The target is a tyrosine specific protein phosphatases domain-containing protein from Cytophagales.

Target sequence: MALNYNFIQILDAGKLALSQRPKVKEIKDLVSADCDRVVTILSVKDRPQNIGVEAEACGMQWHWLKVANAGKITDQEHLLFKSMVHTIYDAILDNQSVLVHCSAGLHRTGMFAYALLRQANLDREEALEIIKQMRPATQEALEEKYLSLAEGLY

Starting minibinder sequence: MRRRGRGRRRRRRRRERRRRRIEREREKYMELKYELRQMLRNGKITPEEFLKIRKILREEFMNFLESER

A model of the two together, with the target as the first chain:
């Protein structure tokens, strides 16, 4: 089964897409979609390094945001999350396309997308509508507690 | 033994050279994509030209990777 994603243009510049964790064999397909960067929101225990190796071999830049639990973000993880949101926002303004994923592509991925869209000055309703276009399941998973947490991540 | 050890070292050196070729071509590809994005941002090419050139760069890089398999 192929990885499902939908790249949506942000601010008339680059694109953002959301997904579950890709299999290594699926990463080359991102090149065909003109993906420039992959952001992996997984812990050390998830051992995502093979994703990074393959993404870079395919000519994409890999970012590893080491966050294990959407509901329990430490102070250090909070700083890393904010920094990554700003980095990816800048990449999108530079006309790059970015895939963001975690395990299921729901909470951590949704919080990242929401924070990024808020950094882009979209309001809550606008941000949620764009997330729904990218991946309806992700938008549905973004309960109030995750949105409240994400308001501090940009 | 001795011959077996030399065969492994030669294969390892070939994989290392191949890896370095791939890394150099990947860096060139990423640099060319960066330059293309700057041309679009600065108005030196149109969005249509950007998409056309990006496709060419992607296809050339993918063909290179396939040739190294």
């Amino acid at each position: 089964m192929a990885l499902n994603y939908n790249f949506i243009q942000i601010l008339d510049a680059g694109k953002l897409a959301l997904s579950q964790r890709p299999k290594v064999k699926e990463i080359k397909d991102l090149v065909s979609a003109d993906c420039d960067r992959v952001v992996t929101i997984l812990s050390v225990k998830d051992r995502p390094q093979n994703i990074g190796v393959e993404a870079e071999a395919c000519g994409m830049q890999w970012h590893w945001l080491k966050v294990a639990n959407a509901g329990k973000i430490t102070d250090q993880e909070h700083l890393l999350f904010k920094s990554m949101v700003h980095t990816i926002y800048d990449a999108i303004l530079d006309n790059q396309s970015v895939l963001v994923h975690c395990s299921a592509g729901l909470h951590r991925t949704g919080m990242f997308a929401y924070a990024l869209l808020r950094q882009a000055n979209l309001d809550r309703e606008e941000a949620l509508e764009i997330i729904k276009q990218m991946r309806p399941a992700t938008q549905e998973a973004l309960e109030e507690k995750y949105l409240s947490l994400a308001e501090g991540l940009y | 033994m001795r011959r077996r050890g030399r065969g492994r070292r030669r294969r390892r050196r070939r994989r290392e050279r191949r890896r370095r070729r791939i890394e150099r071509e990947r860096e060139k590809y990423m640099e060319l994509k960066y330059e293309l994005r700057q041309m679009l941002r600065n108005g030196k090419i149109t969005p249509e030209e950007f998409l056309k050139i990006r496709k060419i760069l992607r296809e050339e890089f993918m063909n290179f990777l396939e040739s190294e398999r």

Nothing here has been measured: every structure and every effect on binding is a computed prediction.

The first variant, M30E/L40F/F61L, is predicted to bind less strongly than the template, the best design so far, which for now is the starting sequence. In the template, the binder's first helix rests M30 on target G59 and L40 on target N95, while F61 in the second helix covers target C58 and G59. The variant cannot be placed reliably on the target, so its contacts are unknown. Glycine exposes backbone that nonpolar side chains can lie against, and a charged glutamate or smaller leucine may cover it poorly, but the three edits cannot be judged separately.

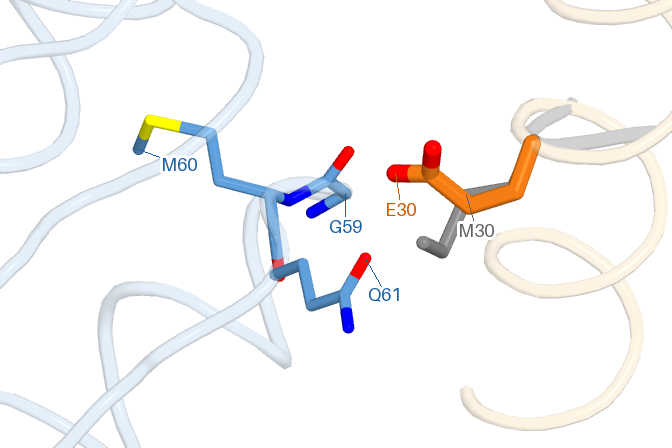
M30E near target G59, M60 and Q61, with the variant laid onto the template's pose; in close-ups the old side chain is gray, the new one orange and target residues blue. Throughout, dashed lines are the polar contacts of just the one model drawn; only those that persist from model to model count as bonds in the text.

L65G versus the template: weaker predicted binding. Binder L65, late in the second helix, only grazes target A57 and C58, and the variant has no dependable pose. So light a contact hardly explains the loss. Glycine also makes a helix more flexible, which may matter as much as the missing leucine.

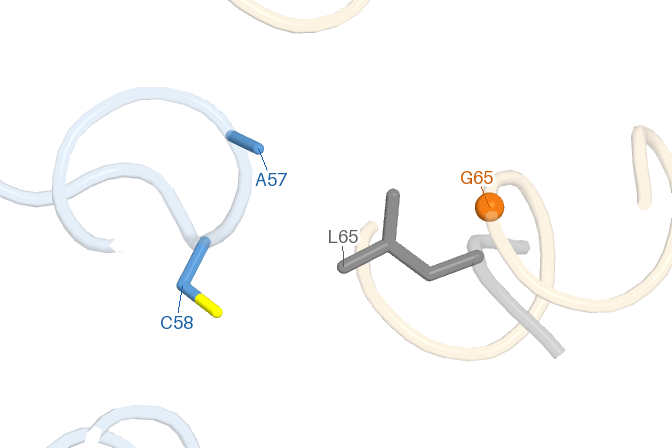
L65G beside target A57 and C58.

Think of R58Y as a predicted downgrade to binding. From the second helix, binder R58 does two jobs, lying against target V31 and forming a salt bridge with target D34. Tyrosine could supply nonpolar surface but has no positive charge to offer the aspartate. That is a plausible cause, although the variant's position on the target is unresolved.

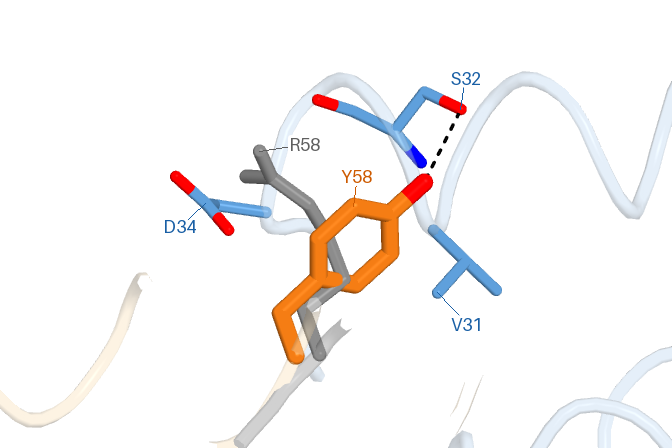
R58Y with target V31, S32 and D34.

Benchmarked against the template, Y29F/R37G/F61I ranks lower for predicted binding. Binder Y29 and F61 both lie against target G59. Binder R37, in the first helix, forms a salt bridge with target D94, hydrogen-bonds to its backbone, and presses against D94, N95 and Q96. Glycine can replace none of these side-chain contacts, making R37G a natural suspect. With three edits and no trustworthy pose, however, the blame stays shared.

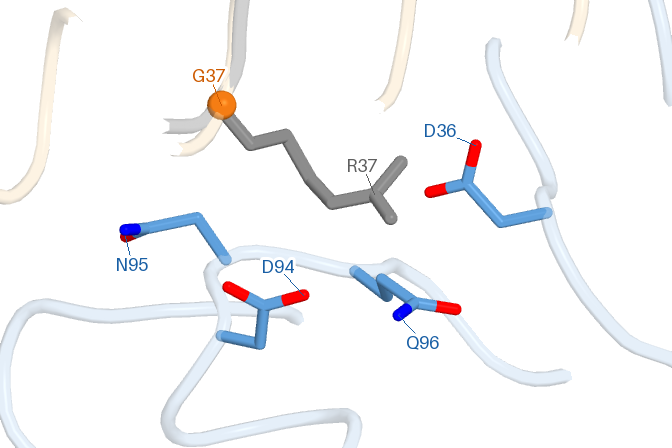
R37G near target D36, D94, N95 and Q96, with the variant laid onto the template's pose.

For M30N/R54Y/R58F, predicted binding to the target is lower. Binder R54 and R58, a helical turn apart, both pair with target D34, and aromatic replacements remove both charges. Asparagine also puts a shorter, polar group where binder M30 meets target G59. Any of these changes could contribute, and no clear binding arrangement emerges to distinguish them.

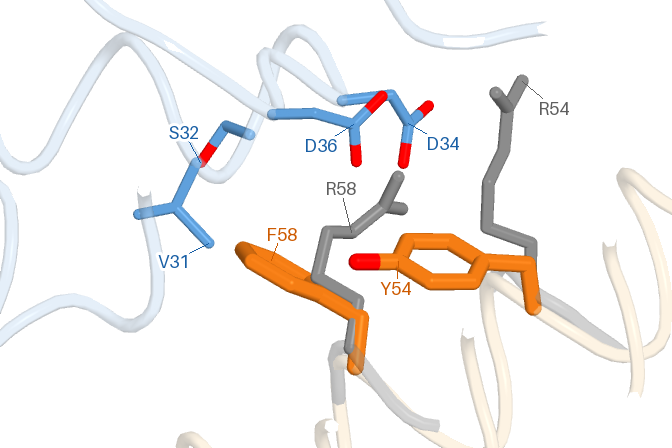
R54Y/R58F near target V31, S32, D34 and D36, with the variant laid onto the template's pose.

When the M62V variant is assessed, it is predicted to bind less strongly than the template. Binder M62 reaches from the second helix to target V31, whereas the valine variant settles into no convincing pose. Valine is also nonpolar, but it is shorter and branches next to the backbone, so it may fall short of V31 or sit less comfortably in the helix.

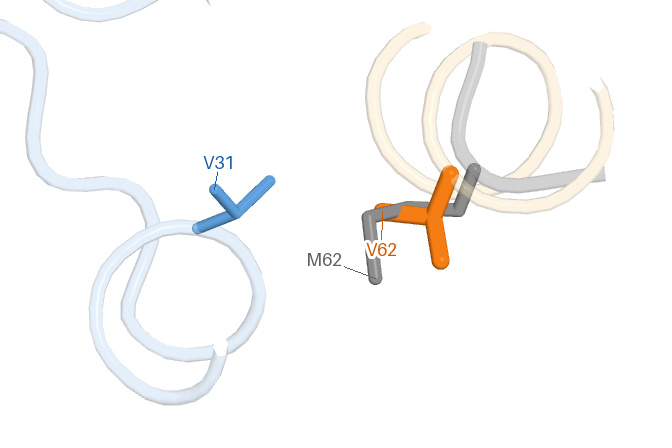
M62V next to target V31.

K33A versus the template: weaker in the prediction. Binder K33, in the first helix, forms a salt bridge with target D36 and a hydrogen bond to the backbone of target G59. Alanine suits a helix but can make neither interaction. Although the variant's placement is uncertain, the loss probably reflects these missing polar links.

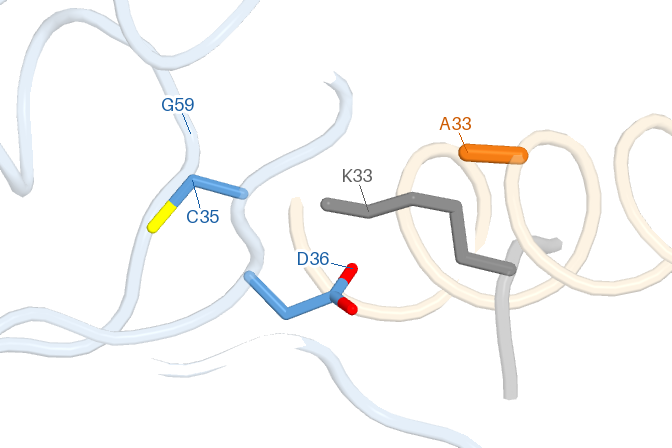
K33A with target C35, D36 and G59.

R41A is best read as a downgrade to modelled binding. Binder R41 joins R37 in pairing with target D94. Alanine removes one of those two charges, and the variant is no longer positioned with confidence. The second arginine therefore seems to be more than a spare.

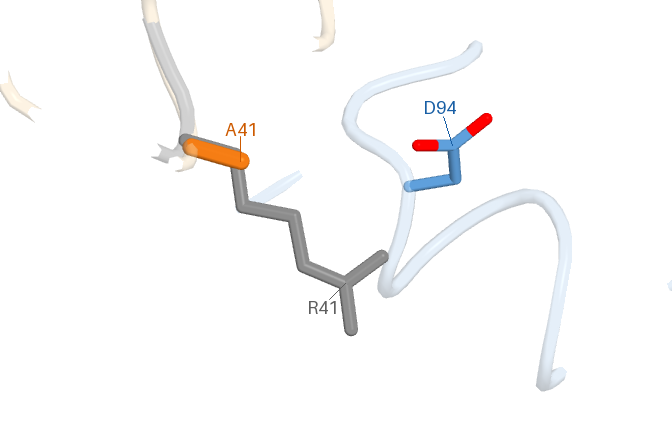
R41A near target D94, with the variant laid onto the template's pose.

Set against the template, K33L/R58I/M62A ranks lower for predicted binding. It removes the charges facing target D36 and D34 and trims a side chain that touches target V31. No reliable complex is obtained. The result agrees with the earlier single edits at all three positions, without showing which matters most.

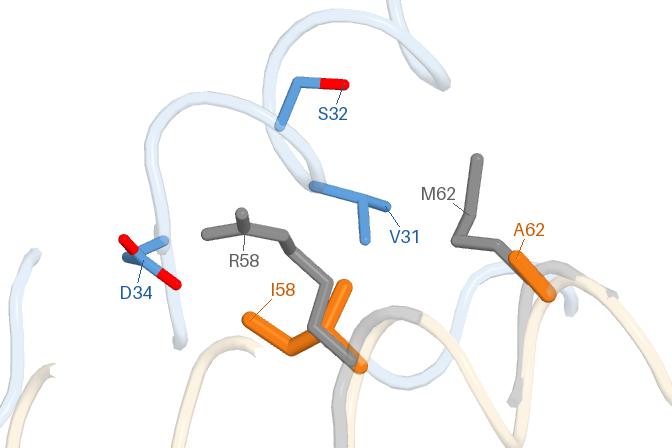
R58I/M62A near target V31, S32 and D34, with the variant laid onto the template's pose.

For R58Q, computed binding is lower, and the pose is unresolved. Glutamine can donate hydrogen bonds, but it is neutral and shorter than arginine, so it cannot reproduce the salt bridge to target D34. Tyrosine, phenylalanine, isoleucine and glutamine at binder position 58 have now all appeared in weaker variants, suggesting a need for positive charge with a long reach.

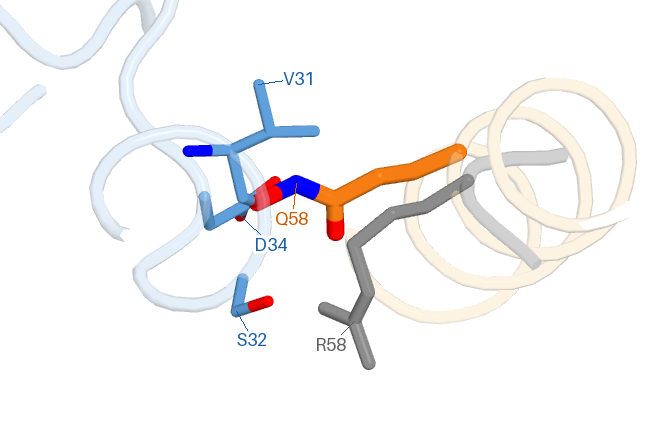
R58Q with target V31, S32 and D34.

The L51E variant, assessed for binding to the target, is predicted to bind far more strongly than the template. Binder L51, in the second helix, has no consistent target contact. Its replacement sits close to target D34, where two negative charges would ordinarily repel, so the local contacts do not explain the gain. Elsewhere, binder R26 gains a salt bridge with target E56. Glutamate might steady the helix through nearby binder R54, but that is conjecture. This variant becomes the template.

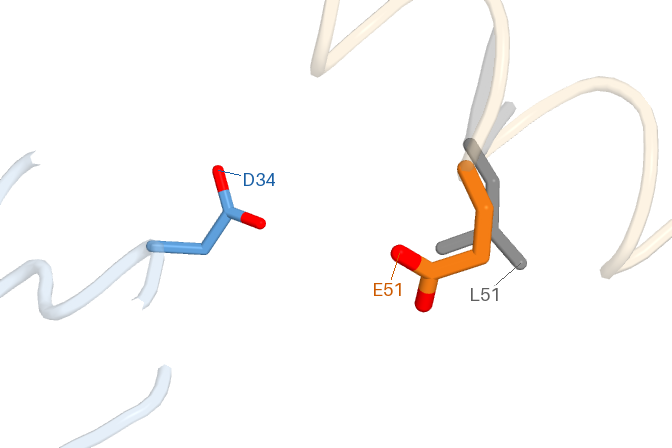
L51E near target D34.

P47R/M62L/E66D versus the template: stronger predicted binding. Neither P47 nor E66, toward opposite ends of the binder's second helix, has a persistent target contact beforehand. Now R47 hydrogen-bonds to target N95 and to the backbone of target D12, while D66 forms a salt bridge with target K28. Binder L62 keeps methionine's contact with target V31 and adds K28; unlike valine, leucine branches away from the backbone and keeps more reach. The helix appears to be held at both ends, though no single edit can take the credit. All three are carried forward.

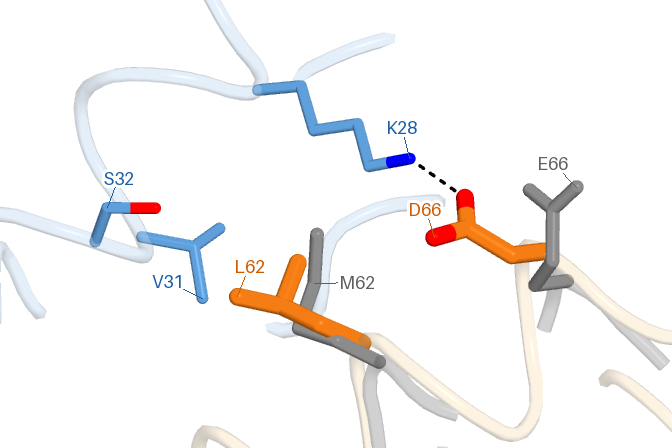
M62L/E66D with target K28, V31 and S32.

Think of L40Q as a large downgrade to predicted binding. In the template, binder L40 lies against target N95; with glutamine, no credible pose remains. A polar neighbor on the target evidently need not call for a polar partner. Leucine may provide a close nonpolar fit there or support the packing between the binder's helices. The earlier variant containing L40F also fared worse, consistent with a need for leucine's shape, though it carried other edits.

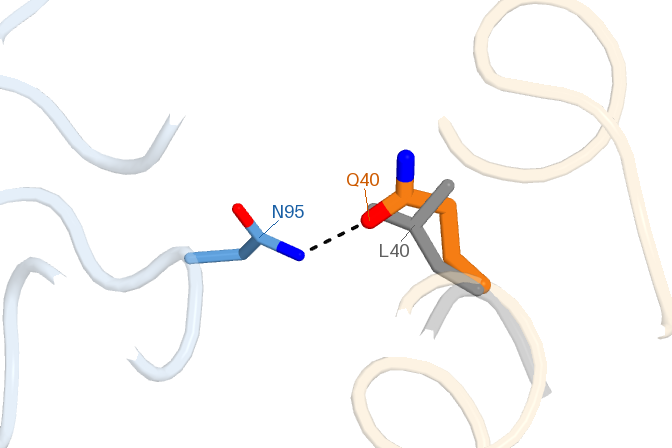
L40Q beside target N95.

Benchmarked against the template, R54K ranks higher for predicted binding. Binder R54 lies against target D34 and forms a salt bridge with it. Lysine keeps both interactions and adds a salt bridge to target D36. Binder F50 also gains contact with target N95, while binder R37 loses its packing on N95 and binder R58 its packing on target S32. Lysine's compact charged tip probably fits better between the two aspartates, and it preserves the charge that R54Y removed. The edit joins the template.

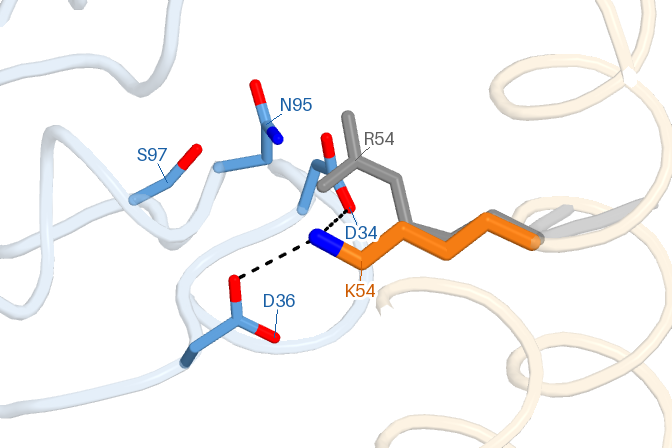
R54K with target D34, D36, N95 and S97.

For Q38M, predicted binding holds about steady. Binder Q38 hydrogen-bonds to target D94 in the starting design, but in the current template it only brushes that residue, as does methionine. This first-helix position seems peripheral, and the template keeps glutamine.

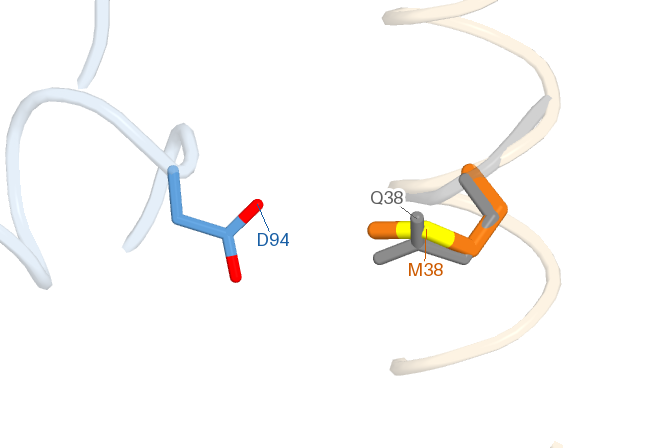
Q38M near target D94.

On assessment, the R3P/R19Y/M39L variant is predicted to bind about as strongly as the template. All three positions belong to the binder's first helix, and none makes a lasting target contact before or after editing. That probably explains why even a proline, placed near the start of the chain, is tolerated. These edits are not retained.

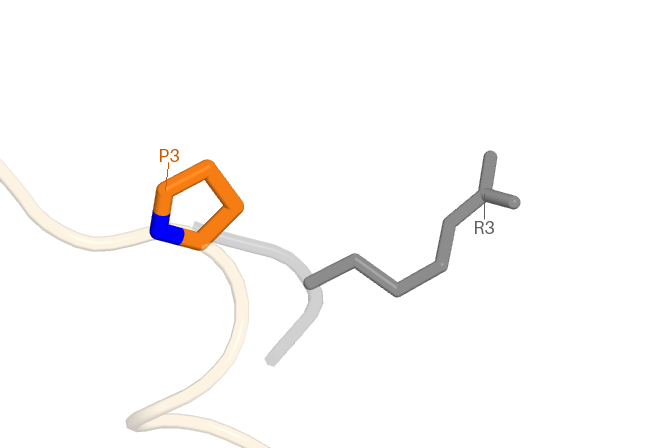
R3P, with the old binder laid onto the new pose and no target residue close enough to draw.

The best design overall carries P47R/L51E/R54K/M62L/E66D. It is predicted to bind far more strongly than the starting design, and its interface is modelled with confidence.

Final sequence: MRRRGRGRRRRRRRRERRRRRIEREREKYMELKYELRQMLRNGKITREEFEKIKKILREEFLNFLDSER

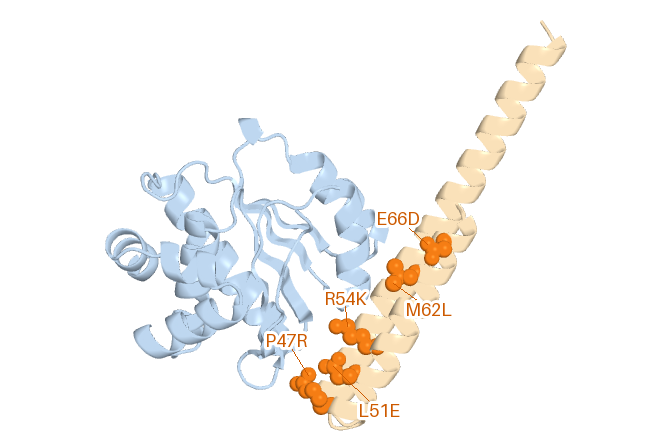
The final complex, with the target pale blue, the binder pale orange and side chains that differ from the start shown as orange spheres.

The predictions favor a binder that meets this target's aspartates with positive side chains: K33 toward target D36, R37 and R41 toward D94, R58 toward D34, and lysine at position 54 to span D34 and D36. They also favor close packing beside these charges, with binder L40 and F50 against target N95, and binder Y29, M30 and F61 over target C58 and G59. At the ends of the second helix, the favored combination is R47 hydrogen-bonding to target D12 and N95, L62 against target V31, and D66 paired with target K28. Glutamate at binder position 51 brings a large predicted gain despite its acidic neighbor, for reasons that remain unclear.

The changes the predictions disfavor are removal of those positive charges, a polar residue at binder position 40, a short side chain at 62 and glycine at 65. Binder positions 3, 19, 38 and 39 appear to leave more freedom.